The target is an antibiotic biosynthesis monooxygenase domain protein from Pseudomonadota.

Target sequence: MSIAILYRWRVRPGYEAQFRQAWVEGTALIHQRCGSFGARLHEGEDGLFWSYALWPDEECRQRCFRGSGVLDHPAFPRMQEAVAEHFKEVRLEPCDDLLQPLPATTRGNKP

Starting nanobody, numbered sequentially along the chain: EVQLVESGGGLVQPGRSLTLSCAASGFTFSDNDMGWYRQAPGKQRELVAAIISIFKKYADSVKGRFTISRDNAKNSIYLQMNSLRPEDTALYYCALIDWTDSPVTVGDVAYWGQGTQVTVSS

This is the structural model for those sequences.
Amino acid sequence: MSIAILYRWRVRPGYEAQFRQAWVEGTALIHQRCGSFGARLHEGEDGLFWSYALWPDEECRQRCFRGSGVLDHPAFPRMQEAVAEHFKEVRLEPCDDLLQPLPATTRGNKP
Amino acid sequence: EVQLVESGGGLVQPGRSLTLSCAASGFTFSDNDMGWYRQAPGKQRELVAAIISIFKKYADSVKGRFTISRDNAKNSIYLQMNSLRPEDTALYYCALIDWTDSPVTVGDVAYWGQGTQVTVSS
């Protein structure tokens, strides 16, 4: 059963570019090495950033994070450095999916 | 009820390695943050390593030498301790971190294990 994880962070003022760059690098590595279904990062109000991440199942996600590899990559400590507040993640099971691809933009989807 | 049972401690020579294990039960393991703390004789209990969401945090004194890992299928966390030094001698505790608010602090321990002794000596 596919699962989604909703993450939320408050990013330190002035660290937004560092946070986004590290998030992009870390998320790409997770997809490439572990076979996640990717994620989307969203900028909210008051310095909040939200990430919606998809996985084939929880077992896949846990295998990814068990080893000595992915979370030890420098992208993750660099992302962590930019975080002022870290909130508990929420686990969700997708039930209906009507989401369409985003149109081209300079926010959220930059390489 | 929450139970945290550490194992893997022992007496080792400086420069050697040990792996500590903590078996957990009585809660939804994959939903909770966990870590390792240690207490040397006459000192306060200090954080060694923690897994908090997608981040791993290490005490400066162990960075590059110790690695925390998690196996949700076995409801266990591990601490791989390499290049051990006499300063690493301590009682090592598994901990369940009660992270219900922001900002998260690693001092928010909800439950402790009984501890496993690590002694690094010639």

All structures and binding outcomes here are computed predictions, not measurements.

## Design 1: S30Y+I54R+Y58R+S102K

The binder's Ile54, in CDR2, rests against target Tyr7, Leu71, Phe76 and Met79. Binder Ser30 and Ser102 graze target Gln62 and His86, respectively, while binder Tyr58 has no steady partner. The four mutations are predicted to impair binding, and no reliable pose emerges. Putting a charge into the hydrophobic patch around position 54 is a plausible cause, though the other changes may contribute.

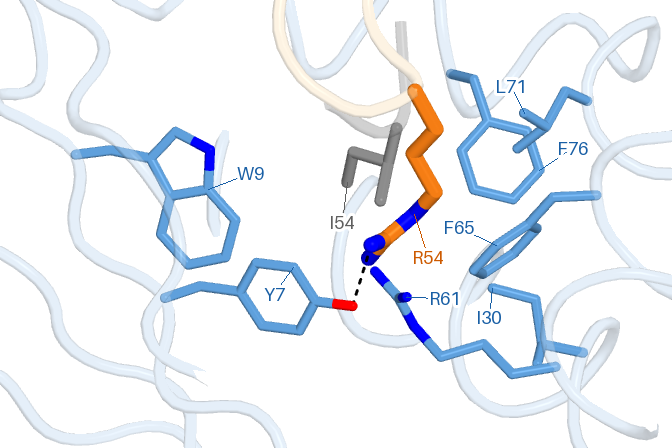
I54R, with the old side chain gray, the new one orange, and target residues including Tyr7, Leu71 and Phe76 blue. Each close-up shows one of several predicted models, with close polar atoms joined by dashes; the text counts only contacts that most of the models share.

## Design 2: S53G+I54V+K56L+Y58D

Here the binder's Ile54 is shortened and its Tyr58 replaced, along with two polar contacts: Ser53, hydrogen-bonded to target Glu89, and Lys56, salt-bridged to target Asp72. This design is predicted to bind more weakly than the start. Its placement is uncertain, but CDR2 may be giving up polar bonds and hydrophobic packing at once.

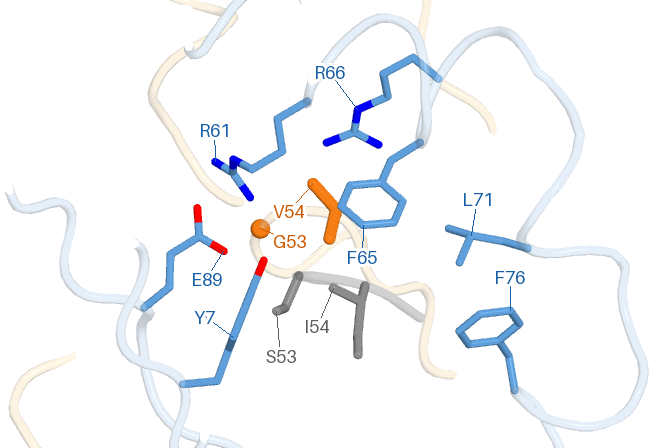
I54V+S53G near target Tyr7, Leu71, Phe76 and Glu89.

## Design 3: S102G

Ser102, in the binder's CDR3, only brushes target His86. Changing it to glycine is expected to enhance affinity, and this design becomes the baseline. Gly102 forms a backbone-to-backbone hydrogen bond with target His86, probably because a small, flexible residue lets the main chains approach. Elsewhere, binder Phe55 gains contact with target Val83, while binder Ile54 loses target Phe76.

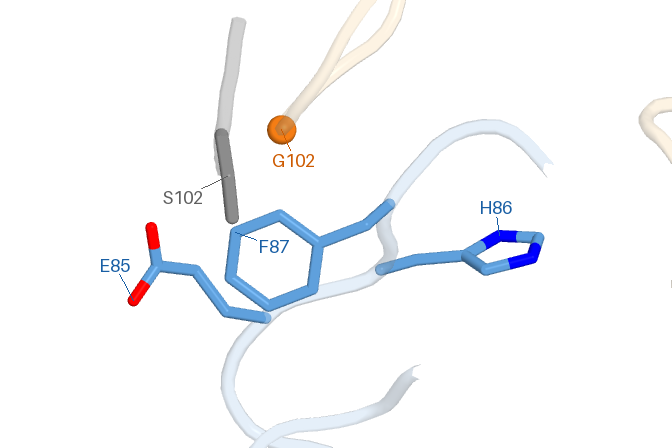
S102G beside target Glu85, His86 and Phe87.

## Design 4: D31E+K56Y

In the new baseline, binder Asp31, in CDR1, lies near the like-charged target Glu58, and binder Lys56 pairs with target Asp72. The modelled interaction gets much weaker, with no dependable pose. Tyrosine cannot keep the salt bridge and glutamate may preserve the repulsion, but their effects cannot be separated.

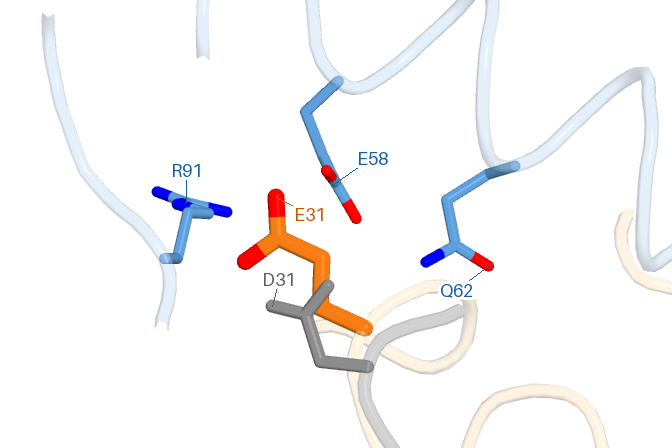
D31E with target Glu58, Gln62 and Arg91.

## Design 5: S30Y+D31I+I51Y+F55Y

Binder Ser30 touches target Gln62 and shares a backbone hydrogen bond with it, binder Asp31 sits near target Glu58, and binder Ile51 skims target Arg66. The binder's Phe55 nestles among target Met79, Gln80, Val83 and His86. Together the mutations are expected to reduce affinity. The new contacts are unresolved; three added tyrosines may be too bulky for this surface.

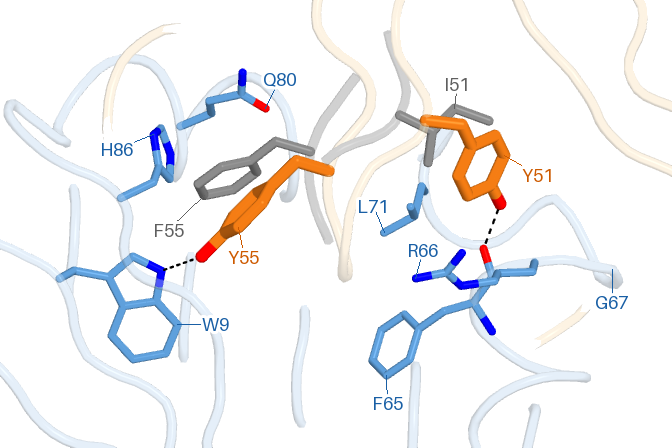
F55Y+I51Y among target Trp9, Arg66, Gln80 and His86.

## Design 6: K56Y+D101R

Binder Lys56 pairs with target Asp72, and Asp101, in CDR3, lies against target Phe87. Replacing both is predicted to impair binding severely, and the binder cannot be placed with confidence. Besides the loss of the salt bridge, a long, positive side chain near target Lys88 could be unfavorable.

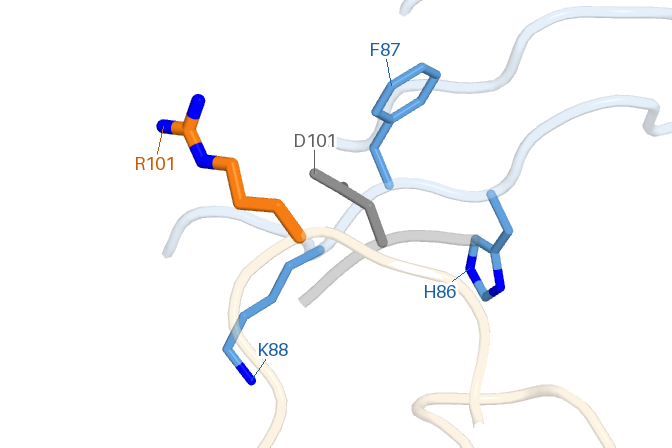
D101R overlaid on the baseline pose, near target His86, Phe87 and Lys88.

## Design 7: K56Y+K57H

Two adjacent CDR2 lysines change: Lys56, the partner of target Asp72, and Lys57, in marginal contact with target Gln80. The modelled interaction gets weaker. With no trustworthy pose, the contacts do not explain why.

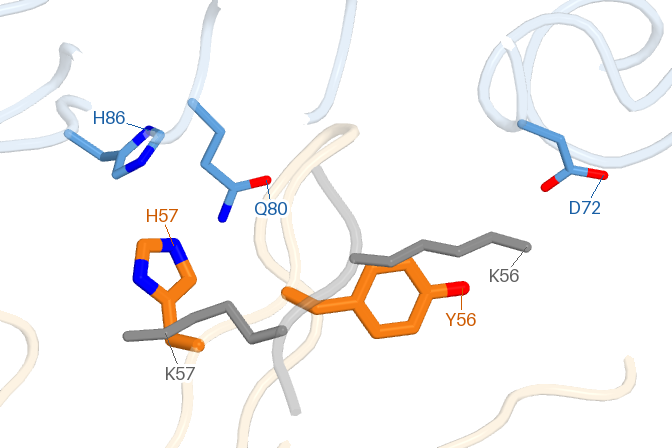
K56Y+K57H with target Asp72, Gln80 and His86.

## Design 8: K56Y+P103R

Binder Lys56 again gives up its bridge to target Asp72, this time alongside a change at CDR3's Pro103, which has no consistent target contact. The design is predicted to bind more tightly, and both mutations join the baseline.

Binder Tyr56 leans on target Leu71 and makes a backbone hydrogen bond to target Gln80. Binder Arg103 forms a salt bridge with target Glu85 and lies against target Phe87. The binder's Asp31, Ile52 and Ser53 gain contacts with target Lys88, His86 and Glu89, respectively, while its Asn72 loses packing against target Arg66 and its Trp99 against target His86 and Phe87. Given the earlier K56Y pairings, arginine may supply the gain, its charge and long chain suiting adjacent acidic and aromatic residues, but neither mutation is tested alone.

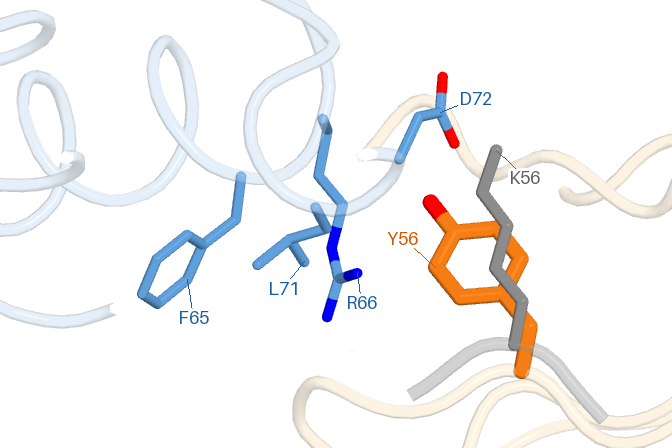
K56Y among target Phe65, Arg66, Leu71 and Asp72.

## Design 9: T28D+D31E+K57H+I97L

Binder Asp31 now has a backbone hydrogen bond to target Lys88, and binder Lys57 grazes target Gln80. The binder's Thr28 and Ile97 have no regular target partners. The combination is predicted to improve binding and is carried forward as the baseline.

Binder Glu31 keeps the backbone bond and adds packing and a salt bridge with target Arg91, perhaps through its longer reach. Binder His57 settles against target His86, while positions 28 and 97 stay off the interface. Packing is lost between binder Ile54 and target Met79, and between binder Val104 and target His86. The new contacts plausibly outweigh these losses, though no single mutation can be credited.

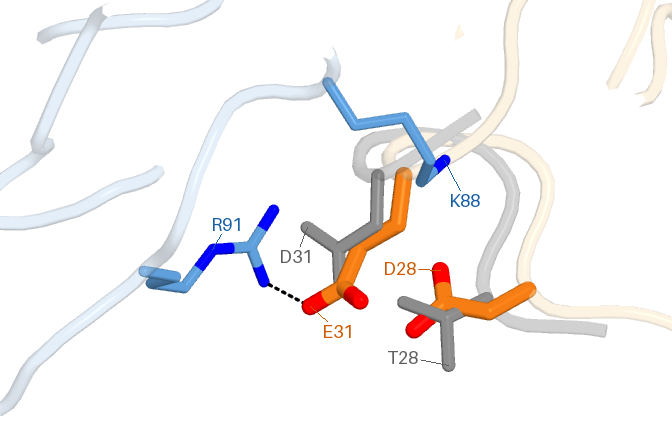
D31E+T28D with target Lys88 and Arg91.

## Design 10: F55R+V104I

Binder Phe55 sits among target Trp9, Met79, Gln80 and His86. Val104, in CDR3, bonds backbone to backbone with target His86 and touches target Phe87 and Lys88. These mutations are expected to reduce affinity sharply, and leave the pose undetermined. Arginine probably suits the largely nonpolar site poorly, although the larger isoleucine could also disturb the backbone pairing.

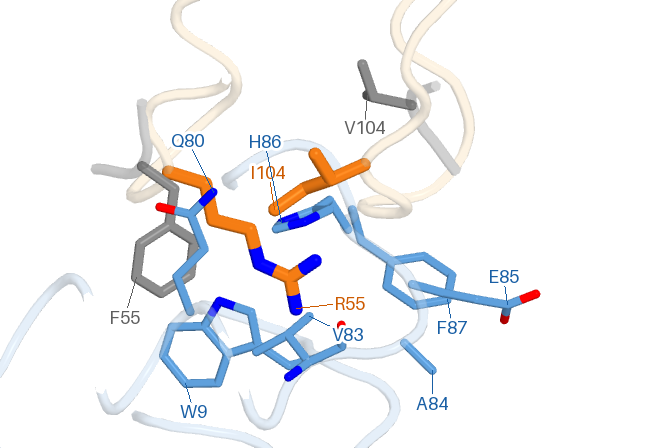
F55R+V104I overlaid on the baseline pose, with target Trp9, Gln80, His86 and Phe87.

## Design 11: S30E+Y56V

Binder Ser30 lightly contacts target Arg91, while binder Tyr56 engages target Leu71 and Gln80. The modelled interaction gets far weaker. Binder Glu30 lands near target Glu58; binder Val56 keeps the backbone bond to Gln80 but no longer reaches Leu71; and binder Ile54 loses target Phe76. Charge repulsion and poorer packing likely both contribute.

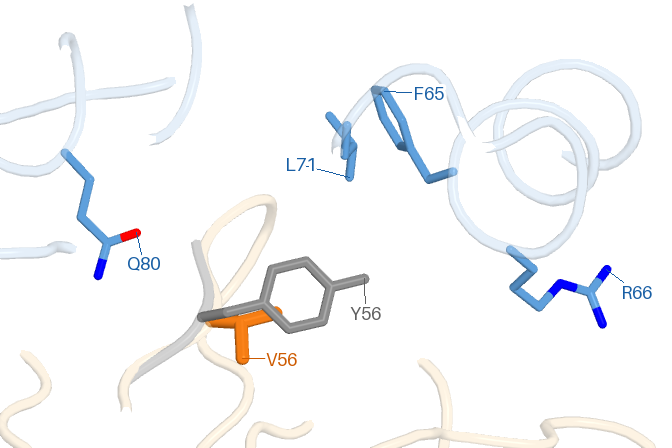
Y56V near target Phe65, Arg66, Leu71 and Gln80.

## Design 12: E31D+I54T

Binder Glu31 holds target Lys88 and Arg91, and binder Ile54 fits against target Phe65, Leu71 and Phe76. The mutated design is predicted to bind much more weakly and has no well-defined pose. A smaller, polar threonine probably matches that hydrophobic patch badly, and shortening residue 31 may add to the cost.

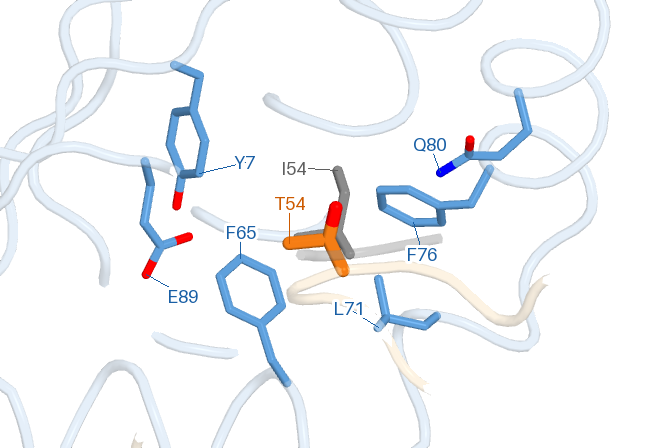
I54T among target Tyr7, Phe65, Leu71 and Phe76.

## Design 13: D33I+F55V

Asp33, in CDR1, just reaches target Lys88, while binder Phe55 contacts target Trp9, Met79, Gln80 and His86. This pair is predicted to impair binding greatly. No reliable contacts can be read, but valine likely leaves empty much of the space the aromatic ring fills; a role for D33I remains possible.

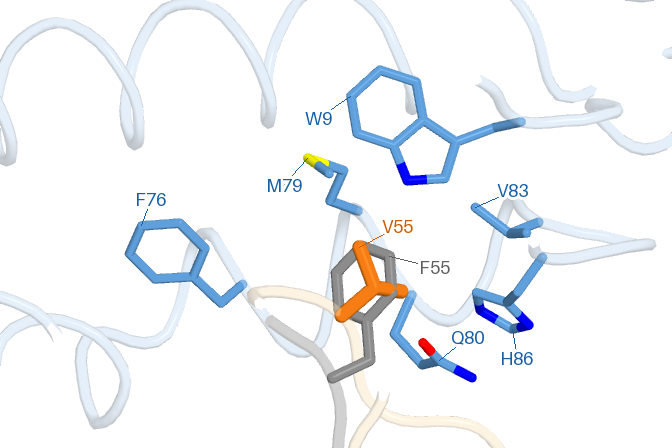
F55V with target Trp9, Met79, Gln80 and His86.

## Design 14: G102I

In the current baseline, the main chain of binder Gly102 is hydrogen-bonded to that of target Lys88. This single mutation is expected to reduce affinity substantially, and the model finds no convincing pose. A bulky, branched side chain probably obstructs the close approach of the two backbones.

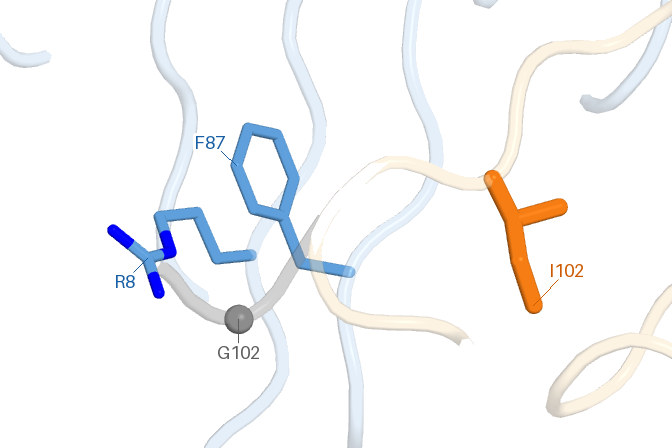
G102I overlaid on the baseline pose, beside target Arg8 and Phe87.

## Design 15: F55S+Y56T

Two neighboring CDR2 rings are replaced: Phe55, set against target Trp9, Met79, Gln80 and His86, and Tyr56, which meets target Leu71 and Gln80. The modelled interaction gets markedly weaker. Although the new arrangement is unclear, small polar side chains presumably cannot cover the same nonpolar surface.

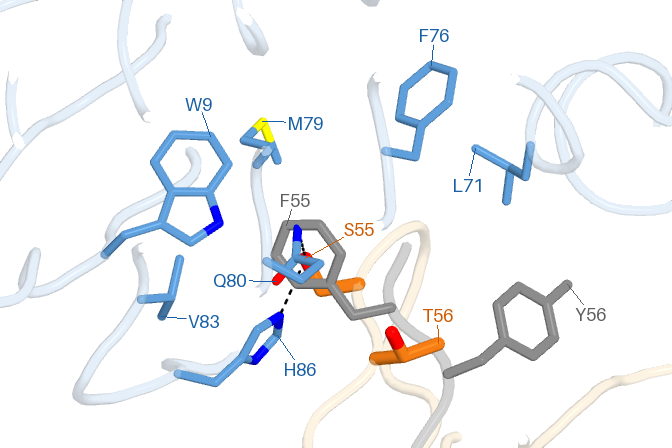
F55S+Y56T near target Trp9, Leu71, Met79, Gln80 and His86.

## Design 16: E31D+V104T

Binder Glu31 contacts target Lys88 and Arg91, and binder Val104 lies along target His86, Phe87 and Lys88. The design is predicted to bind far more weakly.

Binder Asp31 retains the Arg91 salt bridge, but loses its packing there and its backbone bond to Lys88. Binder Thr104 loses valine's backbone bond and packing, and only skims target Ala84 and Glu85. New contacts from binder Ile54, His57 and Trp99 to target Met79, Gln80 and Phe87, respectively, do not compensate. Threonine resembles valine in shape, so its polarity may be the problem, along with the shorter reach at position 31.

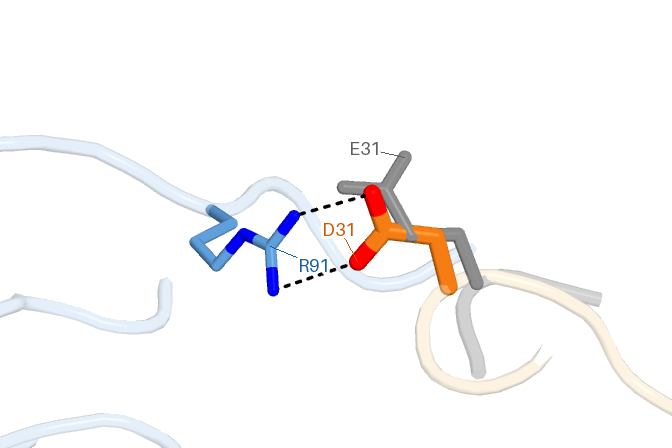
E31D beside target Arg91.

## Design 17: Y56K+D98N

Binder Tyr56, in contact with target Leu71 and Gln80, reverts to lysine, while CDR3's Asp98 has no stable target contact to lose. The mutations are expected to reduce affinity greatly. Binder Lys56 regains the salt bridge to target Asp72, binder Ile54 and His57 pick up target Met79 and Gln80, respectively, and binder Asn98 stays off the interface. Aromatic packing may be worth more here than the salt bridge, though D98N could act indirectly on the loop's shape.

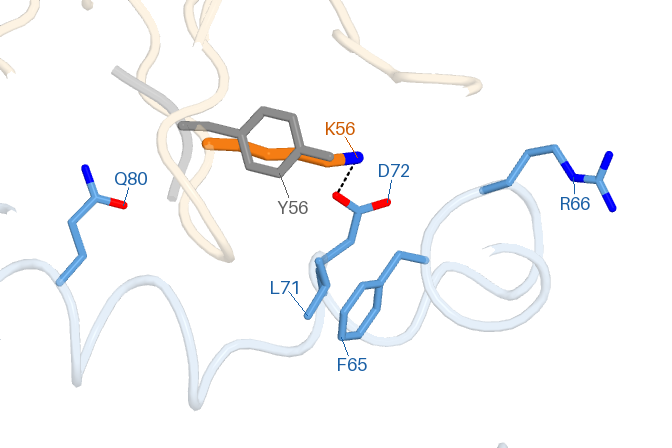
Y56K with target Leu71, Asp72 and Gln80.

## Design 18: G102R

Arginine replaces binder Gly102, the backbone partner of target Lys88. The change is predicted to impair binding severely, with no credible pose. As with isoleucine, the likely difficulty is a lack of room, consistent with glycine being favored even over serine.

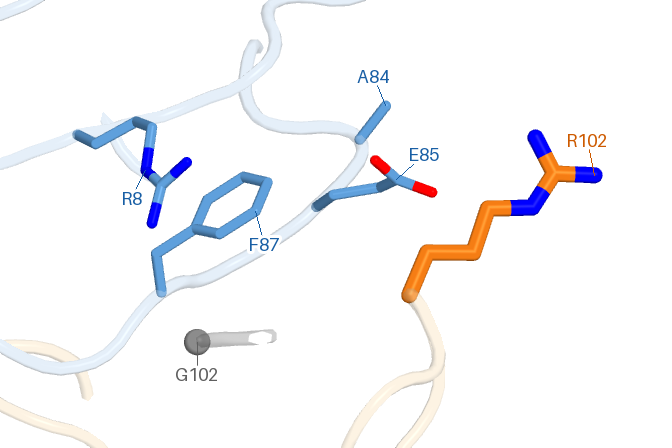
G102R overlaid on the baseline pose, near target Arg8, Ala84, Glu85 and Phe87.

## The best design and what the predictions favor

Design 9 is the best overall. It carries T28D+D31E+K56Y+K57H+I97L+S102G+P103R and is predicted to bind far more tightly than the start, with moderate confidence in the modelled interface.

Final sequence: EVQLVESGGGLVQPGRSLTLSCAASGFDFSENDMGWYRQAPGKQRELVAAIISIFYHYADSVKGRFTISRDNAKNSIYLQMNSLRPEDTALYYCALLDWTDGRVTVGDVAYWGQGTQVTVSS

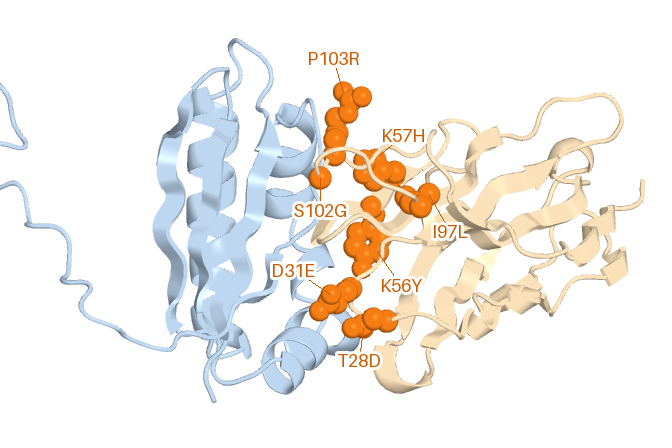
The final complex, with the target pale blue, the binder pale orange and side chains that differ from the start as orange spheres.

The predictions favor a CDR2 that covers the target's hydrophobic surface: an aliphatic Ile54 against target Phe65, Leu71 and Phe76, an aromatic Phe55 against target Trp9 and Met79, and Tyr56 against target Leu71. The tyrosine appears in improved designs only alongside binder Arg103. Around this core, binder Ser53 hydrogen-bonds to target Arg66 and Glu89, and binder Ile52 and His57 contact target His86.

In CDR3, they favor backbone pairing with the target loop from His86 to Lys88, with glycine at binder position 102, a small hydrophobic valine at 104, and arginine between them against target Glu85 and Phe87. In CDR1, the preferred residue at 31 is a glutamate that reaches target Arg91.

The predictions argue against bulk at binder position 102, charged or smaller residues at 54 and 55, small residues at 56, a polar residue at 104, and an acid at 30, near target Glu58. Only the preference at 102 rests on single mutations; the rest is inferred from combinations.